Designing a nanobody against a bacterial DUF4019 protein

How does a binder grip a surface that mixes aromatic rings, which favor burial, with amides and hydroxyls, which need hydrogen bonds to replace the water they lose? That is the problem posed by this site on a bacterial DUF4019 domain-containing protein, where several strands meet a helix and a loop. Every verdict on binding here comes from assessing a predicted interface, so structures and outcomes alike are computed rather than measured.

The target: MLIAGMFVLAGCSAGKDLPLAEQGVTDFHKKLDAGQFDALYAAAGDDLKRSATAATWDQLLAAVHRKLGAFKSGSSAGWNDNFTPSGHFLYLNYASDYERGKAQENFAFRITGGKALLVGYHVNSDALILN

The starting nanobody: QVQLVESGGGSVQPGGSLRLSCVVSGYTSSIYAVGWFRQVPGKGLEWVSGIIIIFGLTYYADSVKGRFTISQDNAKNTVYLQMNSLKPEDTAMYYCAATSGYSLDEDDMDYWGKGTQVTVSS

Numbering runs sequentially along each chain, without an antibody scheme. Substitutions are always in the binder, whose recognition loops are CDR1, CDR2 and CDR3. Each mutant is compared with the parent sequence, meaning the best design so far.

1. Gly56, in CDR2, only grazes the target's Ser51. Does changing glycine 56 to asparagine leave the target bound more firmly? Yes, more firmly, by prediction. Asn56 hydrogen-bonds to the backbone of Ser51, so the likely gain is an amide reaching a partner that glycine has no side chain to reach. This mutant becomes the parent sequence.

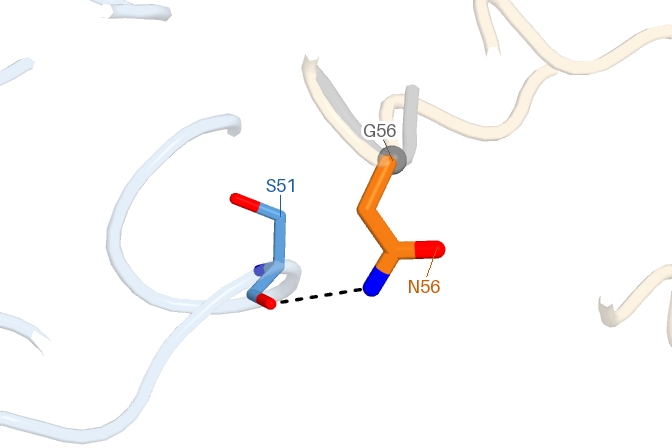
Glycine 56 to asparagine beside target Ser51, with the old residue gray, the new orange and the target blue. Dashes in these pictures mark polar contacts in a single prediction; the text counts only contacts that most of the models share.

2. Now take phenylalanine 55 to tryptophan, asparagine 56 to glycine, tyrosine 102 to isoleucine and aspartate 105 to phenylalanine. Phe55 lies against target Tyr91, Asn106, Phe107, Ala108, Gly120, Tyr121 and His122, and Asn56 bonds to Ser51. In CDR3, Tyr102 touches target Asn80 and Tyr91 and bonds to Asn93 and Asn106, while Asp105 brushes Met1. Is this mutant predicted to bind more strongly? No, far more weakly. No reliable complex emerges, so crowding by tryptophan is only one possible cause.

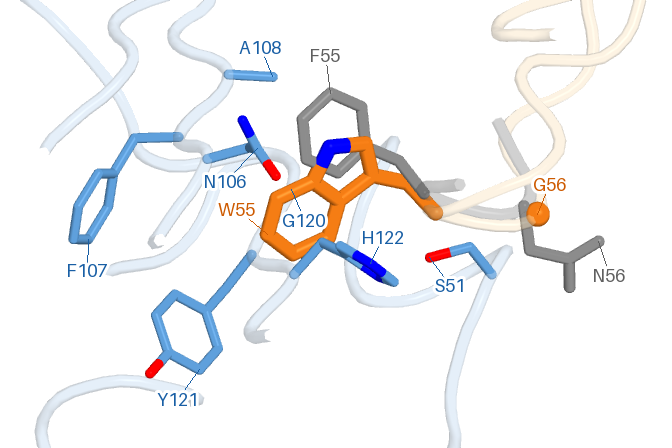
Phenylalanine 55 to tryptophan and asparagine 56 to glycine, laid onto the earlier pose near target Ser51, Phe107 and Tyr121.

3. Ile54 rests on target Asn106 and His122, Asn56 bonds to Ser51, Leu57 meets Asp47, and Asp105 skims Met1. What happens to affinity with isoleucine 54 to histidine, asparagine 56 to leucine, leucine 57 to glutamate and aspartate 105 to leucine? Predicted affinity decreases sharply. The binder cannot be placed with confidence. Glutamate might repel the target's Asp47, but its effect is not isolated.

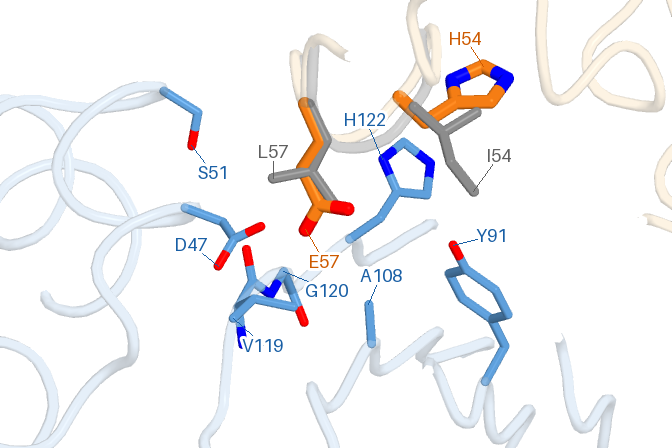
Leucine 57 to glutamate and isoleucine 54 to histidine, laid onto the earlier pose near target Asp47, Val119 and His122.

4. Consider aspartate 105 to asparagine alone, at a residue that hardly reaches target Met1. Does this mutant bind more tightly or more loosely than the parent sequence? Much more loosely, in the prediction. Removing the charge while keeping the shape leaves no trustworthy pose, and the faint original contact does not explain why.

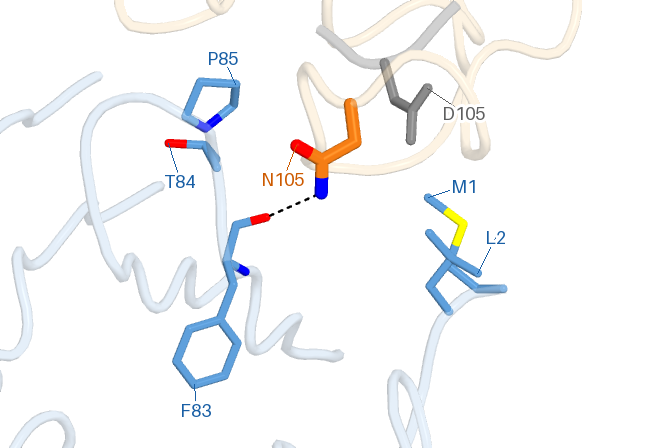
Aspartate 105 to asparagine, with target Met1, Leu2, Phe83, Thr84 and Pro85.

5. Combine tyrosine 32 to arginine in CDR1 with glycine 101 to arginine, leucine 104 to aspartate and aspartate 105 to asparagine in CDR3. The first three have no steady target partner, and Asp105 brushes Met1. Is binding tightened or loosened? Tightened, by the look of the model, and this becomes the parent sequence. Asp104 hydrogen-bonds to target Ser86, while Asn105 bonds to the Phe83 backbone and rests on Pro85. Arg101 grazes target Asn82, and Arg32 makes no steady contact. The binder's framework Trp47 gains contact with Pro85 and its Tyr59 with Asp47, although Tyr102 loses its bonds to Asn93 and Asn106. Since Asn105 fares badly alone, it seems to need its companions, perhaps to position CDR3 against the target's loop.

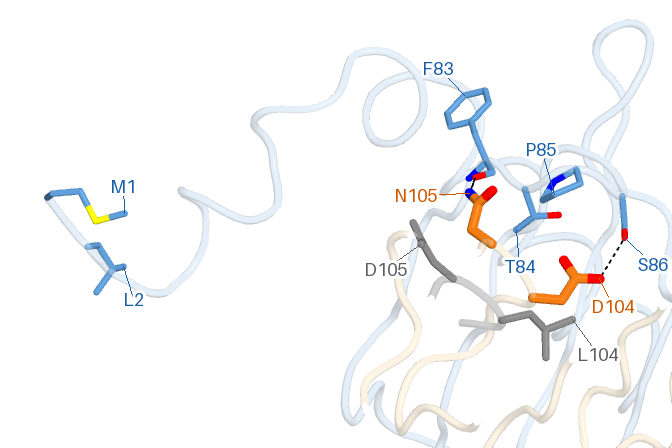
Aspartate 105 to asparagine and leucine 104 to aspartate, with target Phe83, Thr84, Pro85 and Ser86.

6. Ile53 has no steady partner, Asn56 now only skims target Ser51, and Asp104 and Asn105 hold Ser86, Phe83 and Pro85. What affinity change is expected from isoleucine 53 to valine, asparagine 56 to glycine, aspartate 104 to leucine and asparagine 105 to aspartate? A large decrease. Both CDR3 positions let go, Trp47 leaves target Pro85, and Tyr59 stops packing against Asp47. Losing the grip on the loop is the likeliest cause.

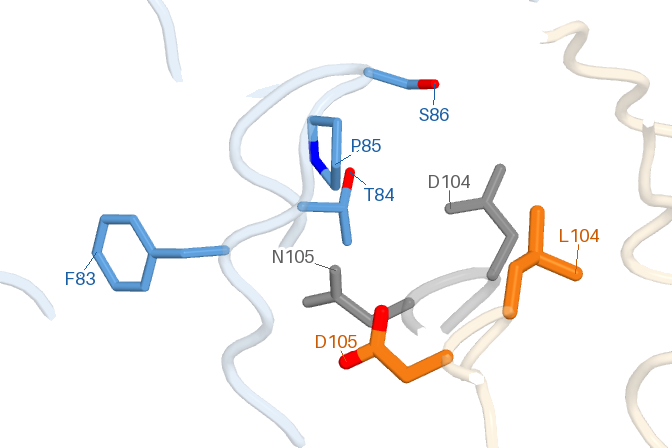
Aspartate 104 to leucine and asparagine 105 to aspartate, beside target Phe83 through Ser86.

7. Next come isoleucine 54 to serine, asparagine 56 to histidine, tyrosine 102 to phenylalanine and asparagine 105 to threonine. Ile54 meets target Asn106 and His122, Asn56 grazes Ser51, Tyr102 engages Asn82 and Tyr91, and Asn105 holds Phe83 and Pro85. Is the target bound more firmly? No, far less firmly, as modelled. Phe102 and His56 preserve the old contacts, but Ser54 keeps only His122, Thr105 meets Thr84 instead, and Asp104 loses Ser86. Suspicion therefore falls on binder positions 54 and 105.

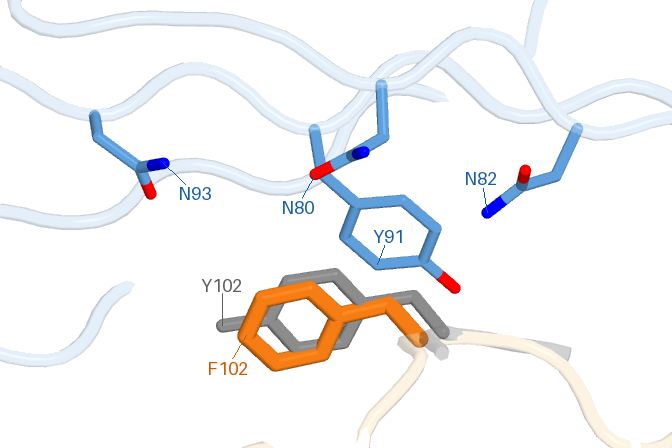
Tyrosine 102 to phenylalanine, among target Asn80, Asn82, Tyr91 and Asn93.

8. Suppose we change only isoleucine 54 to tyrosine, where CDR2 leans on target Asn106 and His122. Is this mutant predicted to bind more strongly? No, it appears to bind more weakly. Tyr54 touches the same residues, so the contacts do not explain the loss. A compact, branched hydrocarbon may simply fit better.

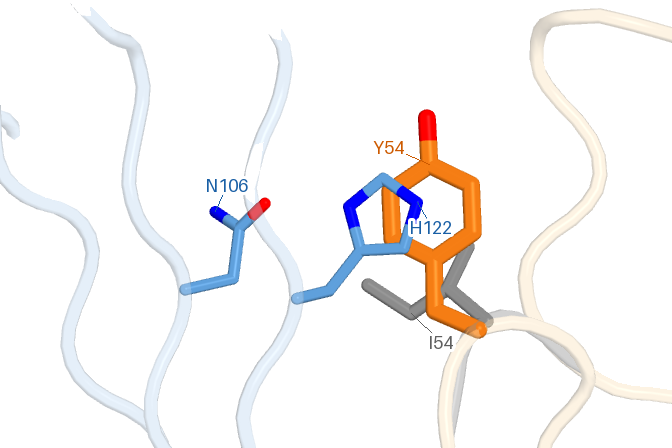
Isoleucine 54 to tyrosine, beside target Asn106 and His122.

9. Leu57 lies against target Asp47 and Val119, while Tyr59 bonds to Asp47 and also touches Ser86 and Phe89. Asn56 and Arg101 graze Ser51 and Asn82, respectively. How do asparagine 56 to serine, leucine 57 to phenylalanine, tyrosine 59 to phenylalanine and arginine 101 to tyrosine affect affinity? Computed affinity decreases. Phe57 meets target Tyr91, Ala108 and Val119, and Phe59 meets Thr84 and Phe89, so neither holds Asp47. Tyr102 gains bonds to target Asn80 and Asn93, but Phe55 loses His122, Asp104 loses Ser86, and Asn105 loses Pro85. The new strand contacts apparently cannot repay those losses.

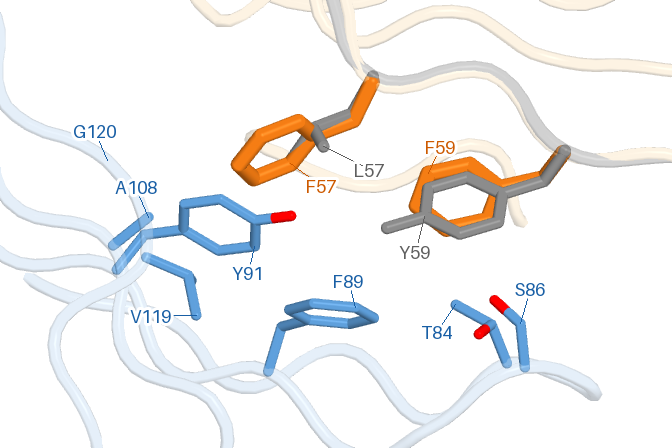
Tyrosine 59 and leucine 57 each to phenylalanine, with the old binder laid onto the new pose near target Phe89, Tyr91 and Val119.

10. Take asparagine 56 to glycine, tyrosine 59 to leucine, tyrosine 102 to tryptophan and serine 103 to threonine. Tyr59 engages target Asp47, Ser86 and Phe89, and Tyr102 engages Asn82 and Tyr91, while Asn56 skims Ser51 and Ser103 skims Thr84. Would you expect tighter or looser binding? Looser, the prediction says. Trp102 keeps the same partners, and the binder gains backbone bonds to Ser51, but Leu59 misses Asp47. The lost tyrosine hydroxyl is a plausible cause, though it is not tested alone.

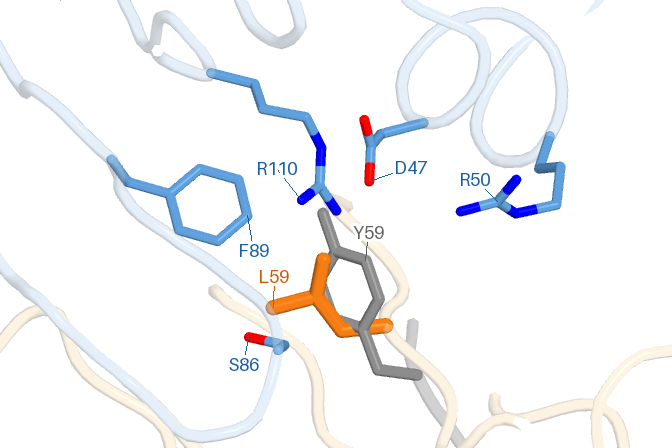
Tyrosine 59 to leucine, among target Asp47, Arg50, Ser86, Phe89 and Arg110.

11. Leu57 and Tyr59 share target Asp47 among their partners, Thr58 brushes Arg50, and Asn105 holds Phe83 and Pro85. With leucine 57 to isoleucine, threonine 58 to glutamine, tyrosine 59 to arginine and asparagine 105 to aspartate, is binding tightened or loosened? Greatly loosened, in the model. The binder shifts, bringing Ile57 onto target Phe89 and Arg59 onto Thr84, Ser86 and Phe89, with no salt bridge to Asp47. CDR3 loses its bonds to target Asn82, Phe83 and Ser86, which probably outweighs the contacts gained.

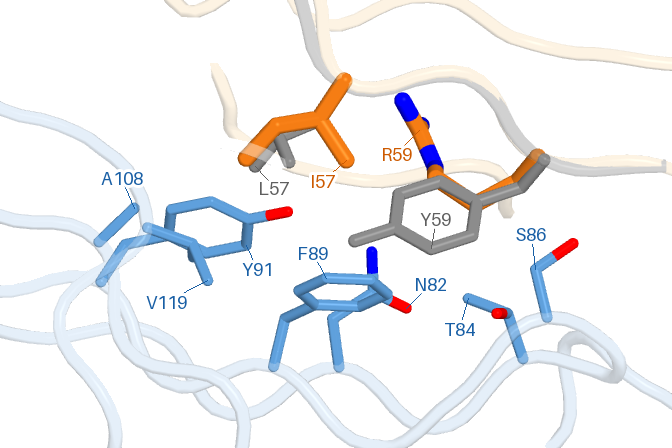
Tyrosine 59 to arginine and leucine 57 to isoleucine, with the old binder laid onto the new pose near target Thr84, Ser86 and Phe89.

12. Return to Phe55, seated among target Tyr91, Asn106 through Ala108, and Gly120 through His122. What is the expected affinity change for phenylalanine 55 to tyrosine? A large decrease. Tyr55 loses Asn106, Phe107 and His122. The only addition is a hydroxyl, which suggests that this niche lacks either the room or a hydrogen-bond partner for it.

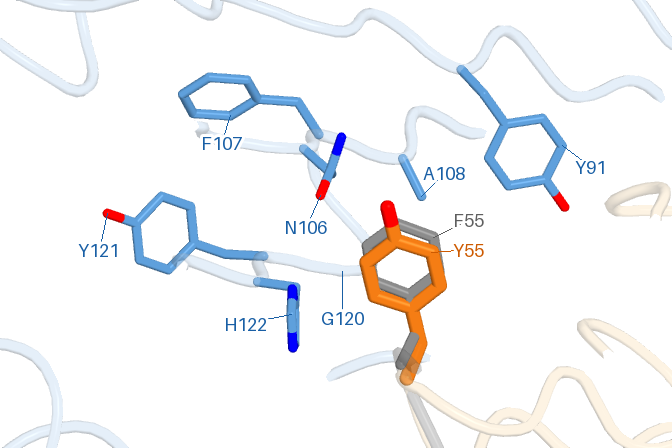
Phenylalanine 55 to tyrosine, among target Tyr91, Asn106, Phe107 and His122.

13. The same ring spans those same target strands when we try phenylalanine 55 to leucine. Is the target held more firmly than by the parent sequence? No, far less firmly, by prediction. Leu55 reaches only Tyr91, Gly120 and Tyr121. Hydrophobicity alone seems insufficient, since a smaller, branched side chain cannot cover what a flat ring covers.

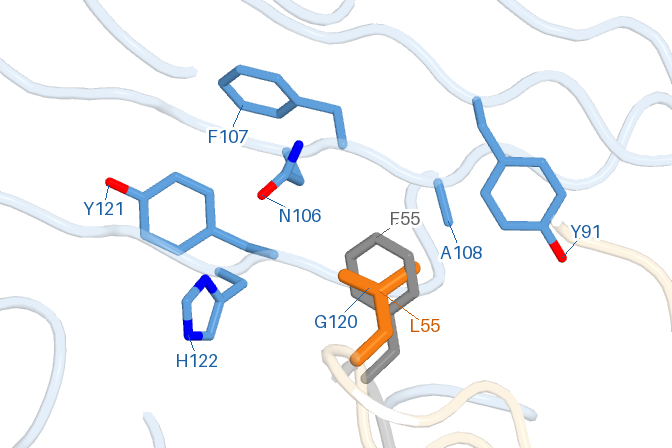
Phenylalanine 55 to leucine, among target Tyr91, Ala108, Gly120 and Tyr121.

14. Consider alanine 33 to serine, aspartate 104 to valine, glutamate 106 to tyrosine and aspartate 108 to glycine. Of these CDR1 and CDR3 residues, only Asp104 has a steady target partner, Ser86. Is stronger binding predicted? No, it appears much weaker. None of the new residues makes steady contact, and Tyr59 stops packing against target Asp47, though Ile52 gains Tyr91. Valine's inability to bond to Ser86 may matter, as may the removal of three negative charges from CDR3.

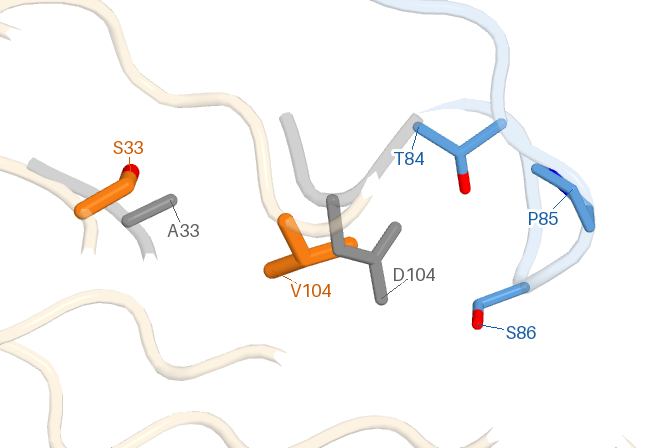
Aspartate 104 to valine and alanine 33 to serine, with target Thr84, Pro85 and Ser86.

15. Asp104 and Asn105 bond to target Ser86 and Phe83, Asn56 grazes Ser51, and Ile53 has no regular contact. How does affinity respond to isoleucine 53 to glycine, asparagine 56 to glycine, aspartate 104 to threonine and asparagine 105 to aspartate? Modelled affinity falls steeply. Thr104, although polar, finds no steady partner, and Asp105 only skims target Phe83 through Pro85. The missing hydrogen bonds are a likely cause, and the glycines may also slacken CDR2.

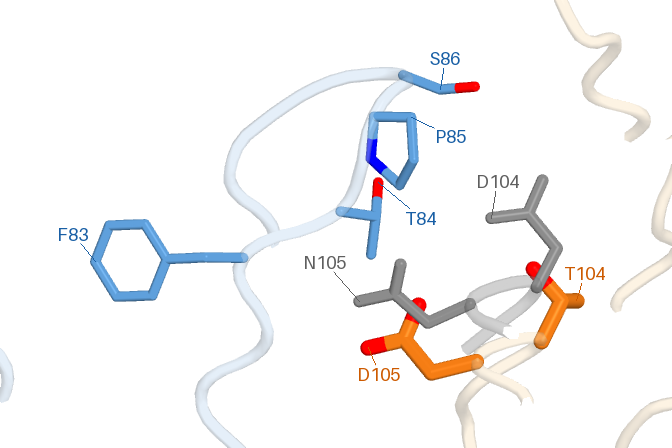
Asparagine 105 to aspartate and aspartate 104 to threonine, beside target Phe83 through Ser86.

16. Tyr102 lies against target Tyr91 and bonds through its own backbone to Asn82. Does tyrosine 102 to isoleucine make the nanobody bind more tightly or more loosely? More loosely, as computed. Ile102 keeps Tyr91 but loses the backbone bond, and Asn105 slips off target Pro85. A side chain branching close to the backbone may bend CDR3 differently.

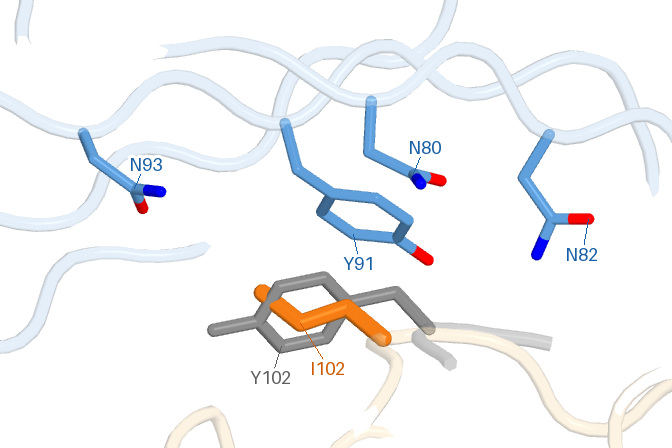
Tyrosine 102 to isoleucine, among target Asn80, Asn82, Tyr91 and Asn93.

The best design overall is mutant 5, carrying tyrosine 32 to arginine, glycine 56 to asparagine, glycine 101 to arginine, leucine 104 to aspartate and aspartate 105 to asparagine. It is predicted to bind far better than the starting nanobody, with a confidently modelled interface.

Its sequence: QVQLVESGGGSVQPGGSLRLSCVVSGYTSSIRAVGWFRQVPGKGLEWVSGIIIIFNLTYYADSVKGRFTISQDNAKNTVYLQMNSLKPEDTAMYYCAATSRYSDNEDDMDYWGKGTQVTVSS

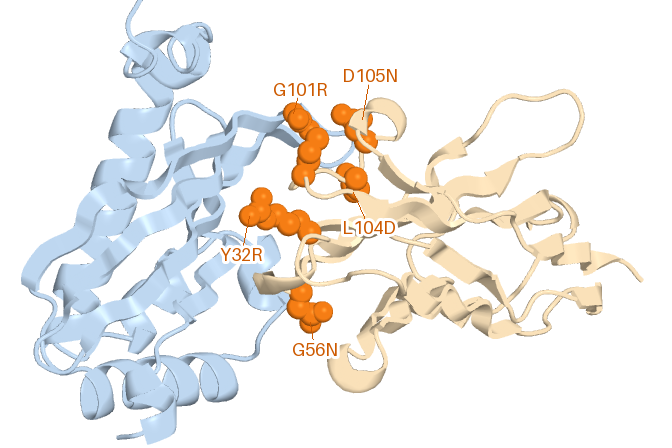
The whole final complex, with the target pale blue, the binder pale orange and side chains that differ from the start as orange spheres.

So what does this target want from a binder? On its strands, the predictions favor phenylalanine at binder position 55, where either tyrosine or leucine is very costly. They also prefer isoleucine to tyrosine at 54, and tyrosine to isoleucine at 102, against target Tyr91. Toward the helix, they favor Leu57 and a hydrogen-bonding Tyr59 beside target Asp47, although that evidence comes from combined substitutions. Asn56 helps when introduced, but its bond to target Ser51 does not persist.

Around the target's loop, the predictions favor short polar side chains working together: Asp104 for Ser86 and Asn105 for the Phe83 backbone, with Trp47 against Pro85. That arrangement arrives with Arg32 and Arg101, whose contributions remain unseparated. The predictions argue against introducing Asn105 alone, disturbing the polar pair once it is established, or trading the Asp47 contacts for more packing on the strands.